# A nanobody against a DjlA N-terminal domain

The starting design was a 122-residue nanobody modelled against a co-chaperone DjlA N-terminal domain-containing protein from Bacteroidales. Every structure and binding outcome here was computed, and none was tested experimentally.

Target: MNVILSKQEKYAIVSVLIKIMEADGIIDPHEVEFLDGVLVDLNISEQEMEIIQEYDLGQDIAIIKQLSNEKMNAAKELFIKMAKCDGYADPRELQIISSLA

Starting design: QVQLQESGGGLVQPGGSLTLSCAASGYTDDILEMGWFRQAPGKENEGVAAIILPINRTTYADSVKGRFTISRDNAKDTVYLRMNSLKPEDTAIYYCASLVRDLETNRVTEYWGQGTQVTVSS

Predicted complex (target, then binder):
Amino acid sequence: MNVILSKQEKYAIVSVLIKIMEADGIIDPHEVEFLDGVLVDLNISEQEMEIIQEYDLGQDIAIIKQLSNEKMNAAKELFIKMAKCDGYADPRELQIISSLA
Amino acid sequence: QVQLQESGGGLVQPGGSLTLSCAASGYTDDILEMGWFRQAPGKENEGVAAIILPINRTTYADSVKGRFTISRDNAKDTVYLRMNSLKPEDTAIYYCASLVRDLETNRVTEYWGQGTQVTVSS
């Protein structure tokens, strides 16, 4: 991800990624690997992860809808990649992504 | 080099319980996931339960929620799957698996045990 994000923007994006990963009730190591890569890139600490997991989807949407076009495009790319990690996009994952449109 | 060895499988009646163990050795890097997968005859491999360390949460397949519990003993590098209220549909080979990131190369490797048979039959 090649954009500079605020703390709250990082947290909302990671919060959505976690929600997408968990949405279909399927355990897939590719999703965990993808999430880990994002956490490393954004330098998210364990303490920050505790904060992120308290975000609800409504809070996430409010923050993400105010992103600039460049930031929004980067975030959507991450969400789509997470949803397609196993080569199949579950309807529940797609519903989350569409609510951010 | 990570090595995983399952134990605790066997034959049990419907409604019964089993606890599977996975003994791990060789963890020298970042563990991302420790979990259990299963494959029933004629079906694809499916995830059963996992500990996802980056988010510090356990997750379960919908089919086992409320019946199965995954836990970890960090001191012994052992992962357990406590299975209650077993059904014939739970019959499968159960595999322990781990996802590990190499601290030097950042490569992620998936390690698997050899599997242990669980049979639920009346």

Numbering is sequential along each chain, with no antibody scheme. The binder's CDR1 and CDR3 lay against the target helix spanning P29 to D36, with R101 forming a salt bridge to target D36. CDR2 reached target I18, E22 and Q53, while framework F37 touched target I27 and P29. Each step made two substitutions in the working design, the best up to that point.

## The CDR2 tip and the central helix

Step 1 made I55→V and R101→V. Binder I55 had touched target I18 and formed a backbone hydrogen bond to Q53, while R101 had paired with target D36. This form of the binder was predicted to grip far less tightly. It could not be placed reliably, perhaps because valine reaches less far than isoleucine and cannot replace arginine's charge.

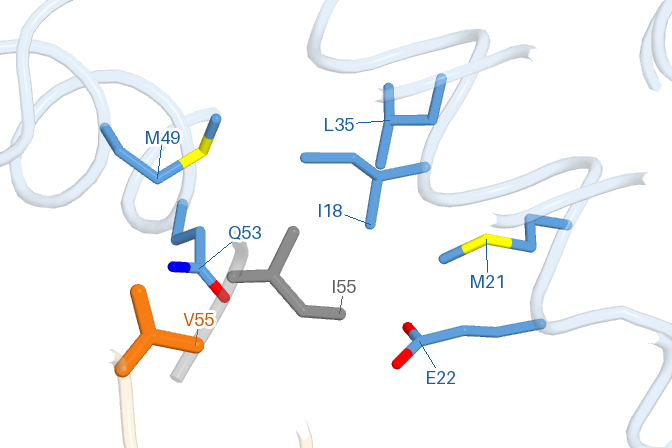
I55→V overlaid on the earlier pose near target I18, M21 and Q53, with the old side chain gray, the new one orange and the target blue. Throughout, dashed lines are the polar contacts of just the one model drawn; only those that persist from model to model count as bonds in the text.

Step 2 combined I55→E, at the same contact with target I18, and V108→K, where valine had rested on target E33. With these made, the binder was expected to hold far more loosely than the working design. No dependable pose emerged. A charge beside hydrophobic I18 may have been costly.

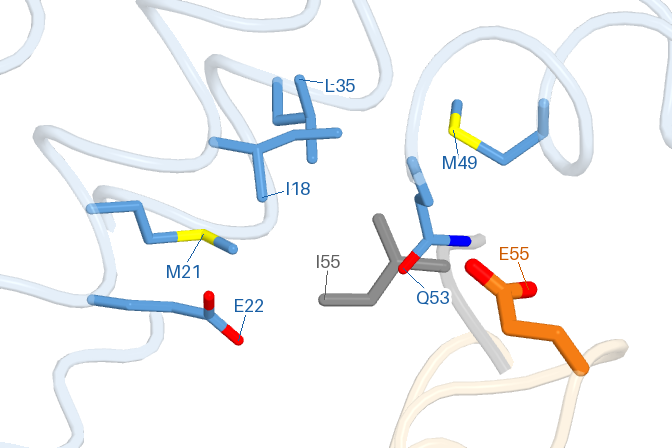
I55→E overlaid on the earlier pose near target I18, M21 and E22.

Step 3 made L32→I and E33→N in CDR1, whose old side chains had touched target D36 and V32, respectively. Modelling suggested that the binder lost affinity. Both new residues kept those partners, so the contacts did not explain the loss.

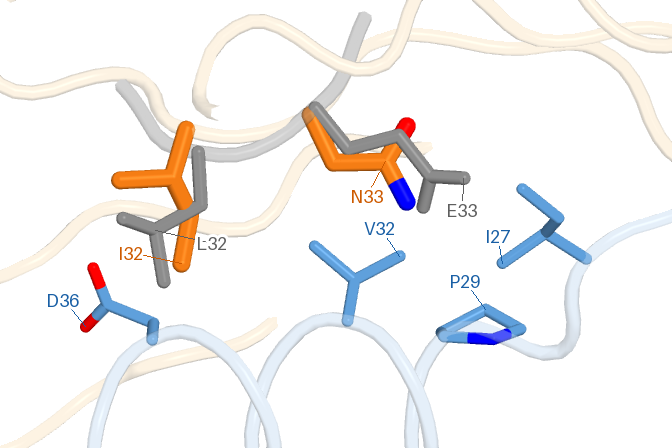
L32→I and E33→N beside target V32 and D36.

## CDR3 and the edge of the site

Step 4 paired L99→Y with V108→D. The leucine had lain across target P29, V32 and E33, and the valine against target E33. The predicted call was that binding was sharply down. The binder found no convincing position. Tyrosine may have crowded the helix, and aspartate may have repelled target E33.

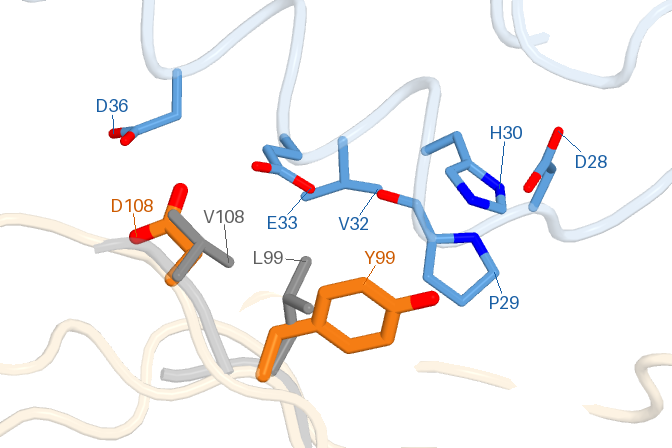
L99→Y and V108→D overlaid on the earlier pose near target P29, V32 and E33.

Step 5 made T59→A and V108→L, replacing residues that had touched target I27 and E33, respectively. This version was predicted to bind much more weakly. Its placement was uncertain, leaving no clear explanation for so large an effect from modest changes.

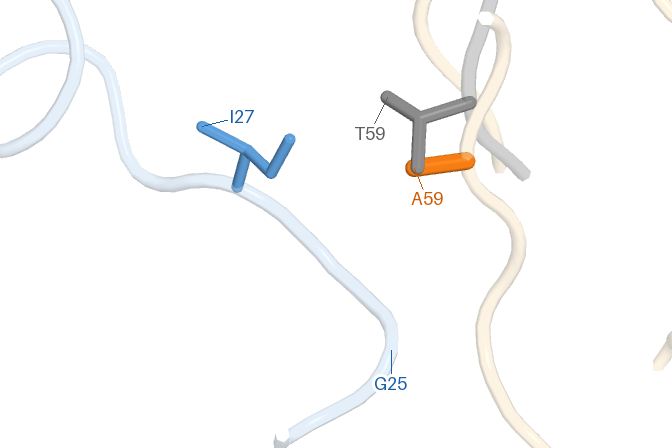
T59→A near target G25 and I27.

Step 6 introduced V108→Y and E110→V, where the old residues had met target E33 and P29. The binder was then expected to grip far more loosely than the working design. Again no pose was trustworthy, possibly because the ring fitted poorly in valine's space. The starting sequence remained the working design.

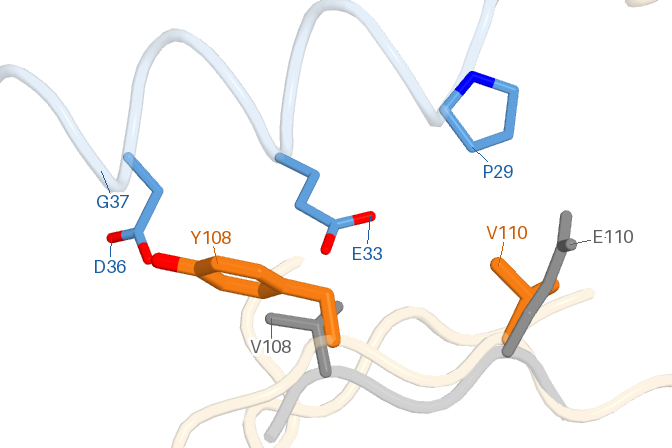
V108→Y and E110→V overlaid on the earlier pose near target P29 and E33.

## Around target D36

Step 7 made D30→R and L32→I. Binder D30 had lacked a steady contact, while L32 had leaned on target D36. Modelling indicated a gain in affinity, and both substitutions entered the working design. R30 touched target D36 and V40 and formed a salt bridge with D36, which I32 also contacted. The pose shifted: binder R101 gained a hydrogen bond to the backbone of target E33, while F37, T59 and L99 lost contacts with target P29, I27 and V32, respectively. Exchanging a negative charge for a positive one near an acidic helix plausibly helped, though it was not tested alone.

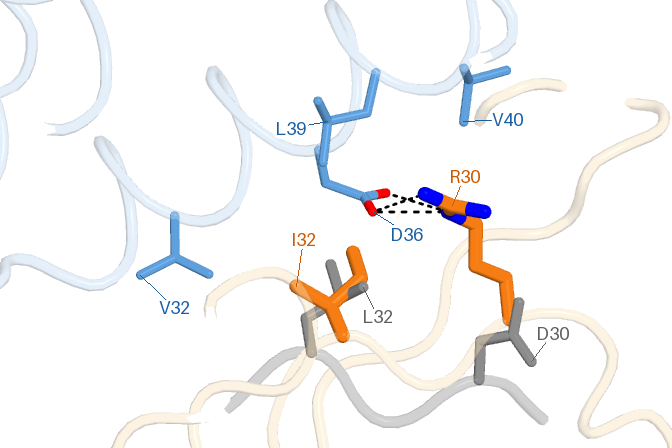
D30→R and L32→I beside target V32, D36 and V40.

Step 8 combined P54→E and L99→M. The proline had touched target D36, and the leucine had only grazed target P29. The computed verdict was that binding was down. E54 met target D36 and L39, probably suffering repulsion from D36, while M99 reached target V32. Binder I55 traded target M21 for M49 and lost its backbone hydrogen bond to Q53.

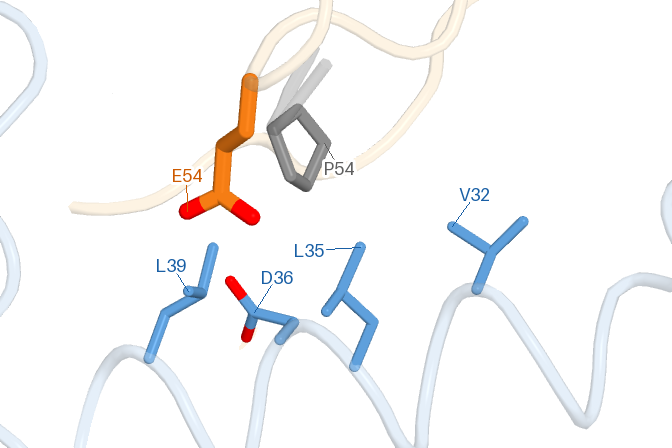
P54→E beside target L35, D36 and L39.

Step 9 made R30→Y and I55→F. R30 had engaged target D36 and V40, while I55 had sat against target I18, M21 and Q53. This form was predicted to hold far less tightly. It had no reliable pose. Tyrosine could not preserve the salt bridge, and phenylalanine may have been too bulky.

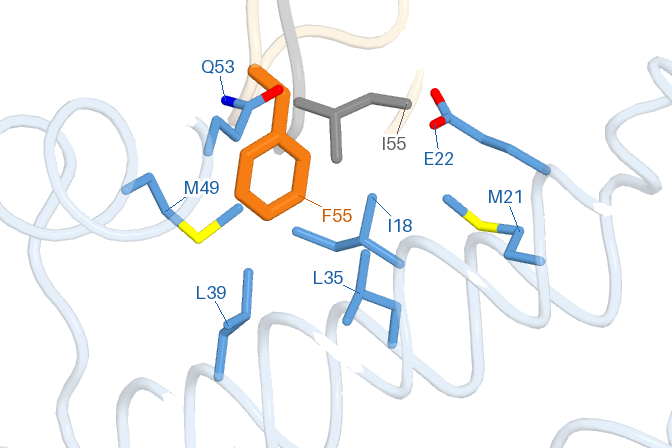
I55→F overlaid on the earlier pose near target I18, M21 and Q53.

## CDR2 and CDR3 across the site

Step 10 tried I55→T and V108→N, replacing the nonpolar contacts with target I18 and M21 on one side and E33 on the other. With both in place, the expected grip was much looser than the working design's. The model could not settle the binder's position, perhaps because both sites needed nonpolar surface of a particular shape.

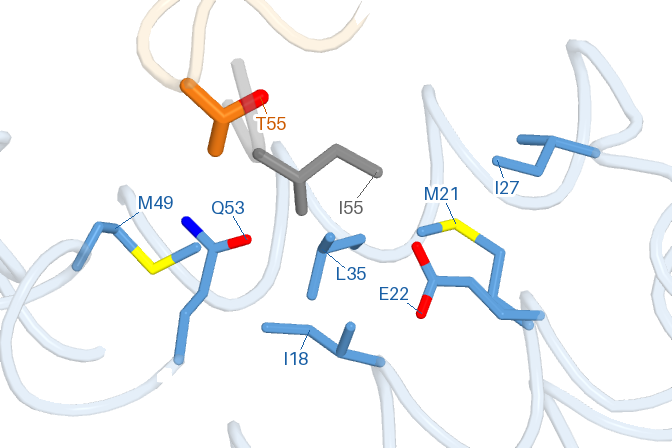
I55→T overlaid on the earlier pose near target I18, M21 and Q53.

Step 11 made P54→M and V108→R, whose predecessors had touched target D36 and E33. Modelling suggested a large loss of affinity. M54 spread over target V32, L35, D36 and L39, and R108 kept its target E33 contact while forming a salt bridge to D36. However, the pose shifted and binder R30 lost both D36 and V40. The new arginine may have displaced the existing one, outweighing contacts gained elsewhere.

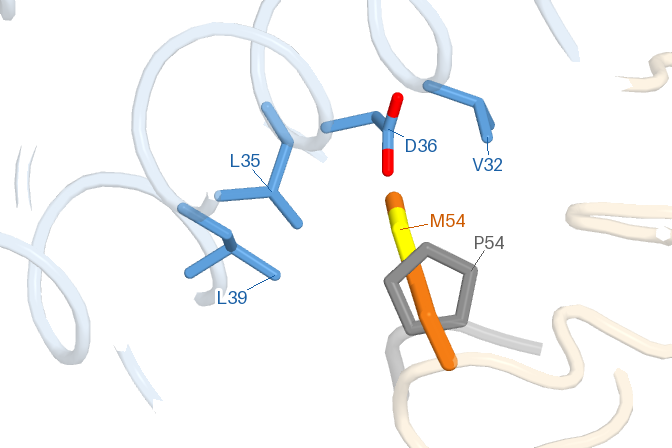
P54→M beside target V32, L35, D36 and L39.

Step 12 paired I52→Y with V108→N. The isoleucine had contacted target I27 and V32, and the valine target E33. Predicted binding was steeply down. No credible placement resulted. Tyrosine may have overfilled the space, although V108→N had also featured in the loss at step 10.

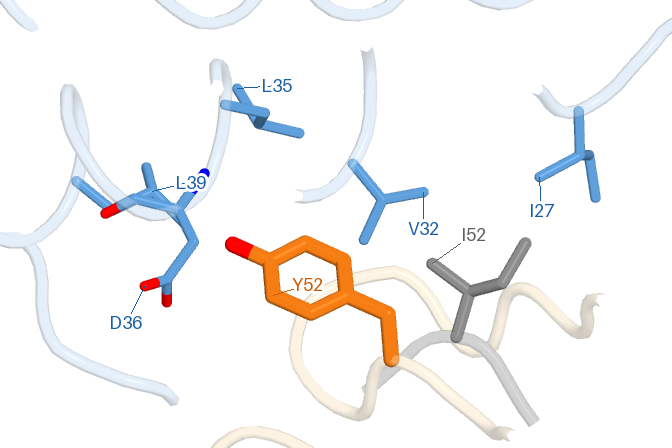
I52→Y overlaid on the earlier pose near target I27 and V32.

Step 13 made R57→Y and L103→F. R57 had formed a salt bridge with target E22 and a hydrogen bond with Q53, while L103 had touched target V40. This form was computed to grip far less tightly. Y57 lay against target E22 and I27 without either polar interaction, and F103 had no steady partner. Those losses probably outweighed new contacts from binder P54 to target L39 and from I55 to M49.

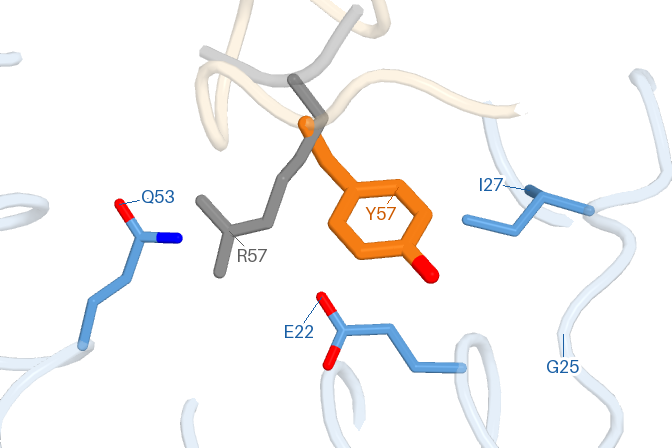
R57→Y beside target E22, I27 and Q53.

## The helix face from P29 to V40

Step 14 introduced T28→G and P54→I. T28 had made no lasting contact, and P54 had rested on target D36. The binder was then expected to grip more tightly than the working design, and both substitutions were kept. G28 still had no steady partner, while I54 covered target V32, L35, D36 and L39. Burying this largely hydrophobic patch was the likely benefit, though glycine could have affected CDR1. Methionine had reached the same residues in step 11, so that loss may have stemmed from the accompanying V108→R.

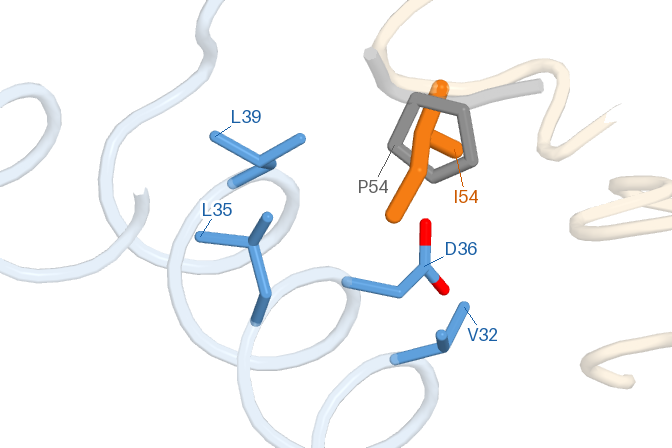
P54→I beside target V32, L35, D36 and L39.

Step 15 made L103→I and V108→P. The leucine had brushed target V40, and the valine had contacted target E33. Modelling pointed to a loss of affinity. I103 had no steady contact, while P108 stayed on target E33 and L99 joined it there. Binder R101 lost its hydrogen bond to that residue's backbone, but the contacts offered no firm explanation.

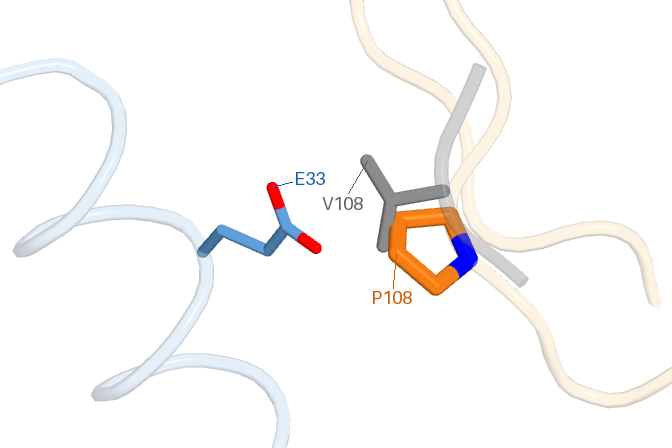
V108→P beside target E33.

Step 16 combined E33→M and E110→L. Binder E33 had scarcely reached target V32, and E110 had no steady partner. The predicted call was that binding was up, and both were kept. M33 settled against target V32 and L110 against P29. Binder I32, F37 and I55 gained target V32, P29 and M49, respectively, while I52 lost I27 and R101 lost its backbone hydrogen bond. Replacing two acids with hydrophobic side chains probably suited this nonpolar patch on an acidic helix.

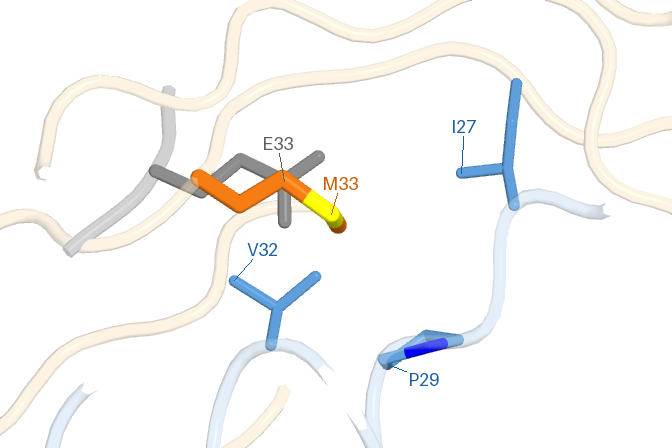
E33→M near target I27, P29 and V32.

## The whole interface

The best design carried T28→G, D30→R, L32→I, E33→M, P54→I and E110→L. Its modelled interface was well defined, and its predicted binding was far better than the start's.

Final design: QVQLQESGGGLVQPGGSLTLSCAASGYGDRIIMMGWFRQAPGKENEGVAAIILIINRTTYADSVKGRFTISRDNAKDTVYLRMNSLKPEDTAIYYCASLVRDLETNRVTLYWGQGTQVTVSS

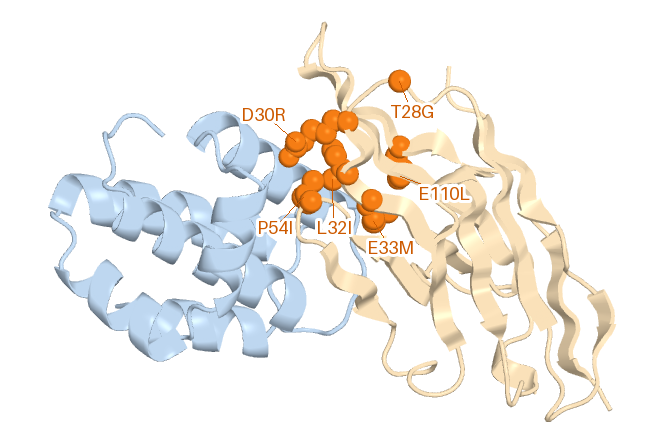
The final complex, with the target pale blue, the binder pale orange and side chains differing from the start as orange spheres.

Because substitutions came in pairs, individual preferences remained inferences. The predictions favored positive charge facing the target's acids: binder R30 and R101 at D36, and R57 at E22 and Q53. They also favored nonaromatic hydrophobic side chains, with binder I32, M33, I52 and L99 around target V32, I54 over L35 and L39, I55 against I18 and M49, and L110 beside framework F37 at P29.

The predictions argued against an acid at binder position 54, removing the interface arginines, and adding aromatic rings at the positions tried. They also favored retaining binder I55 and V108, the latter against target E33, since every variant that changed either was computed to bind less well.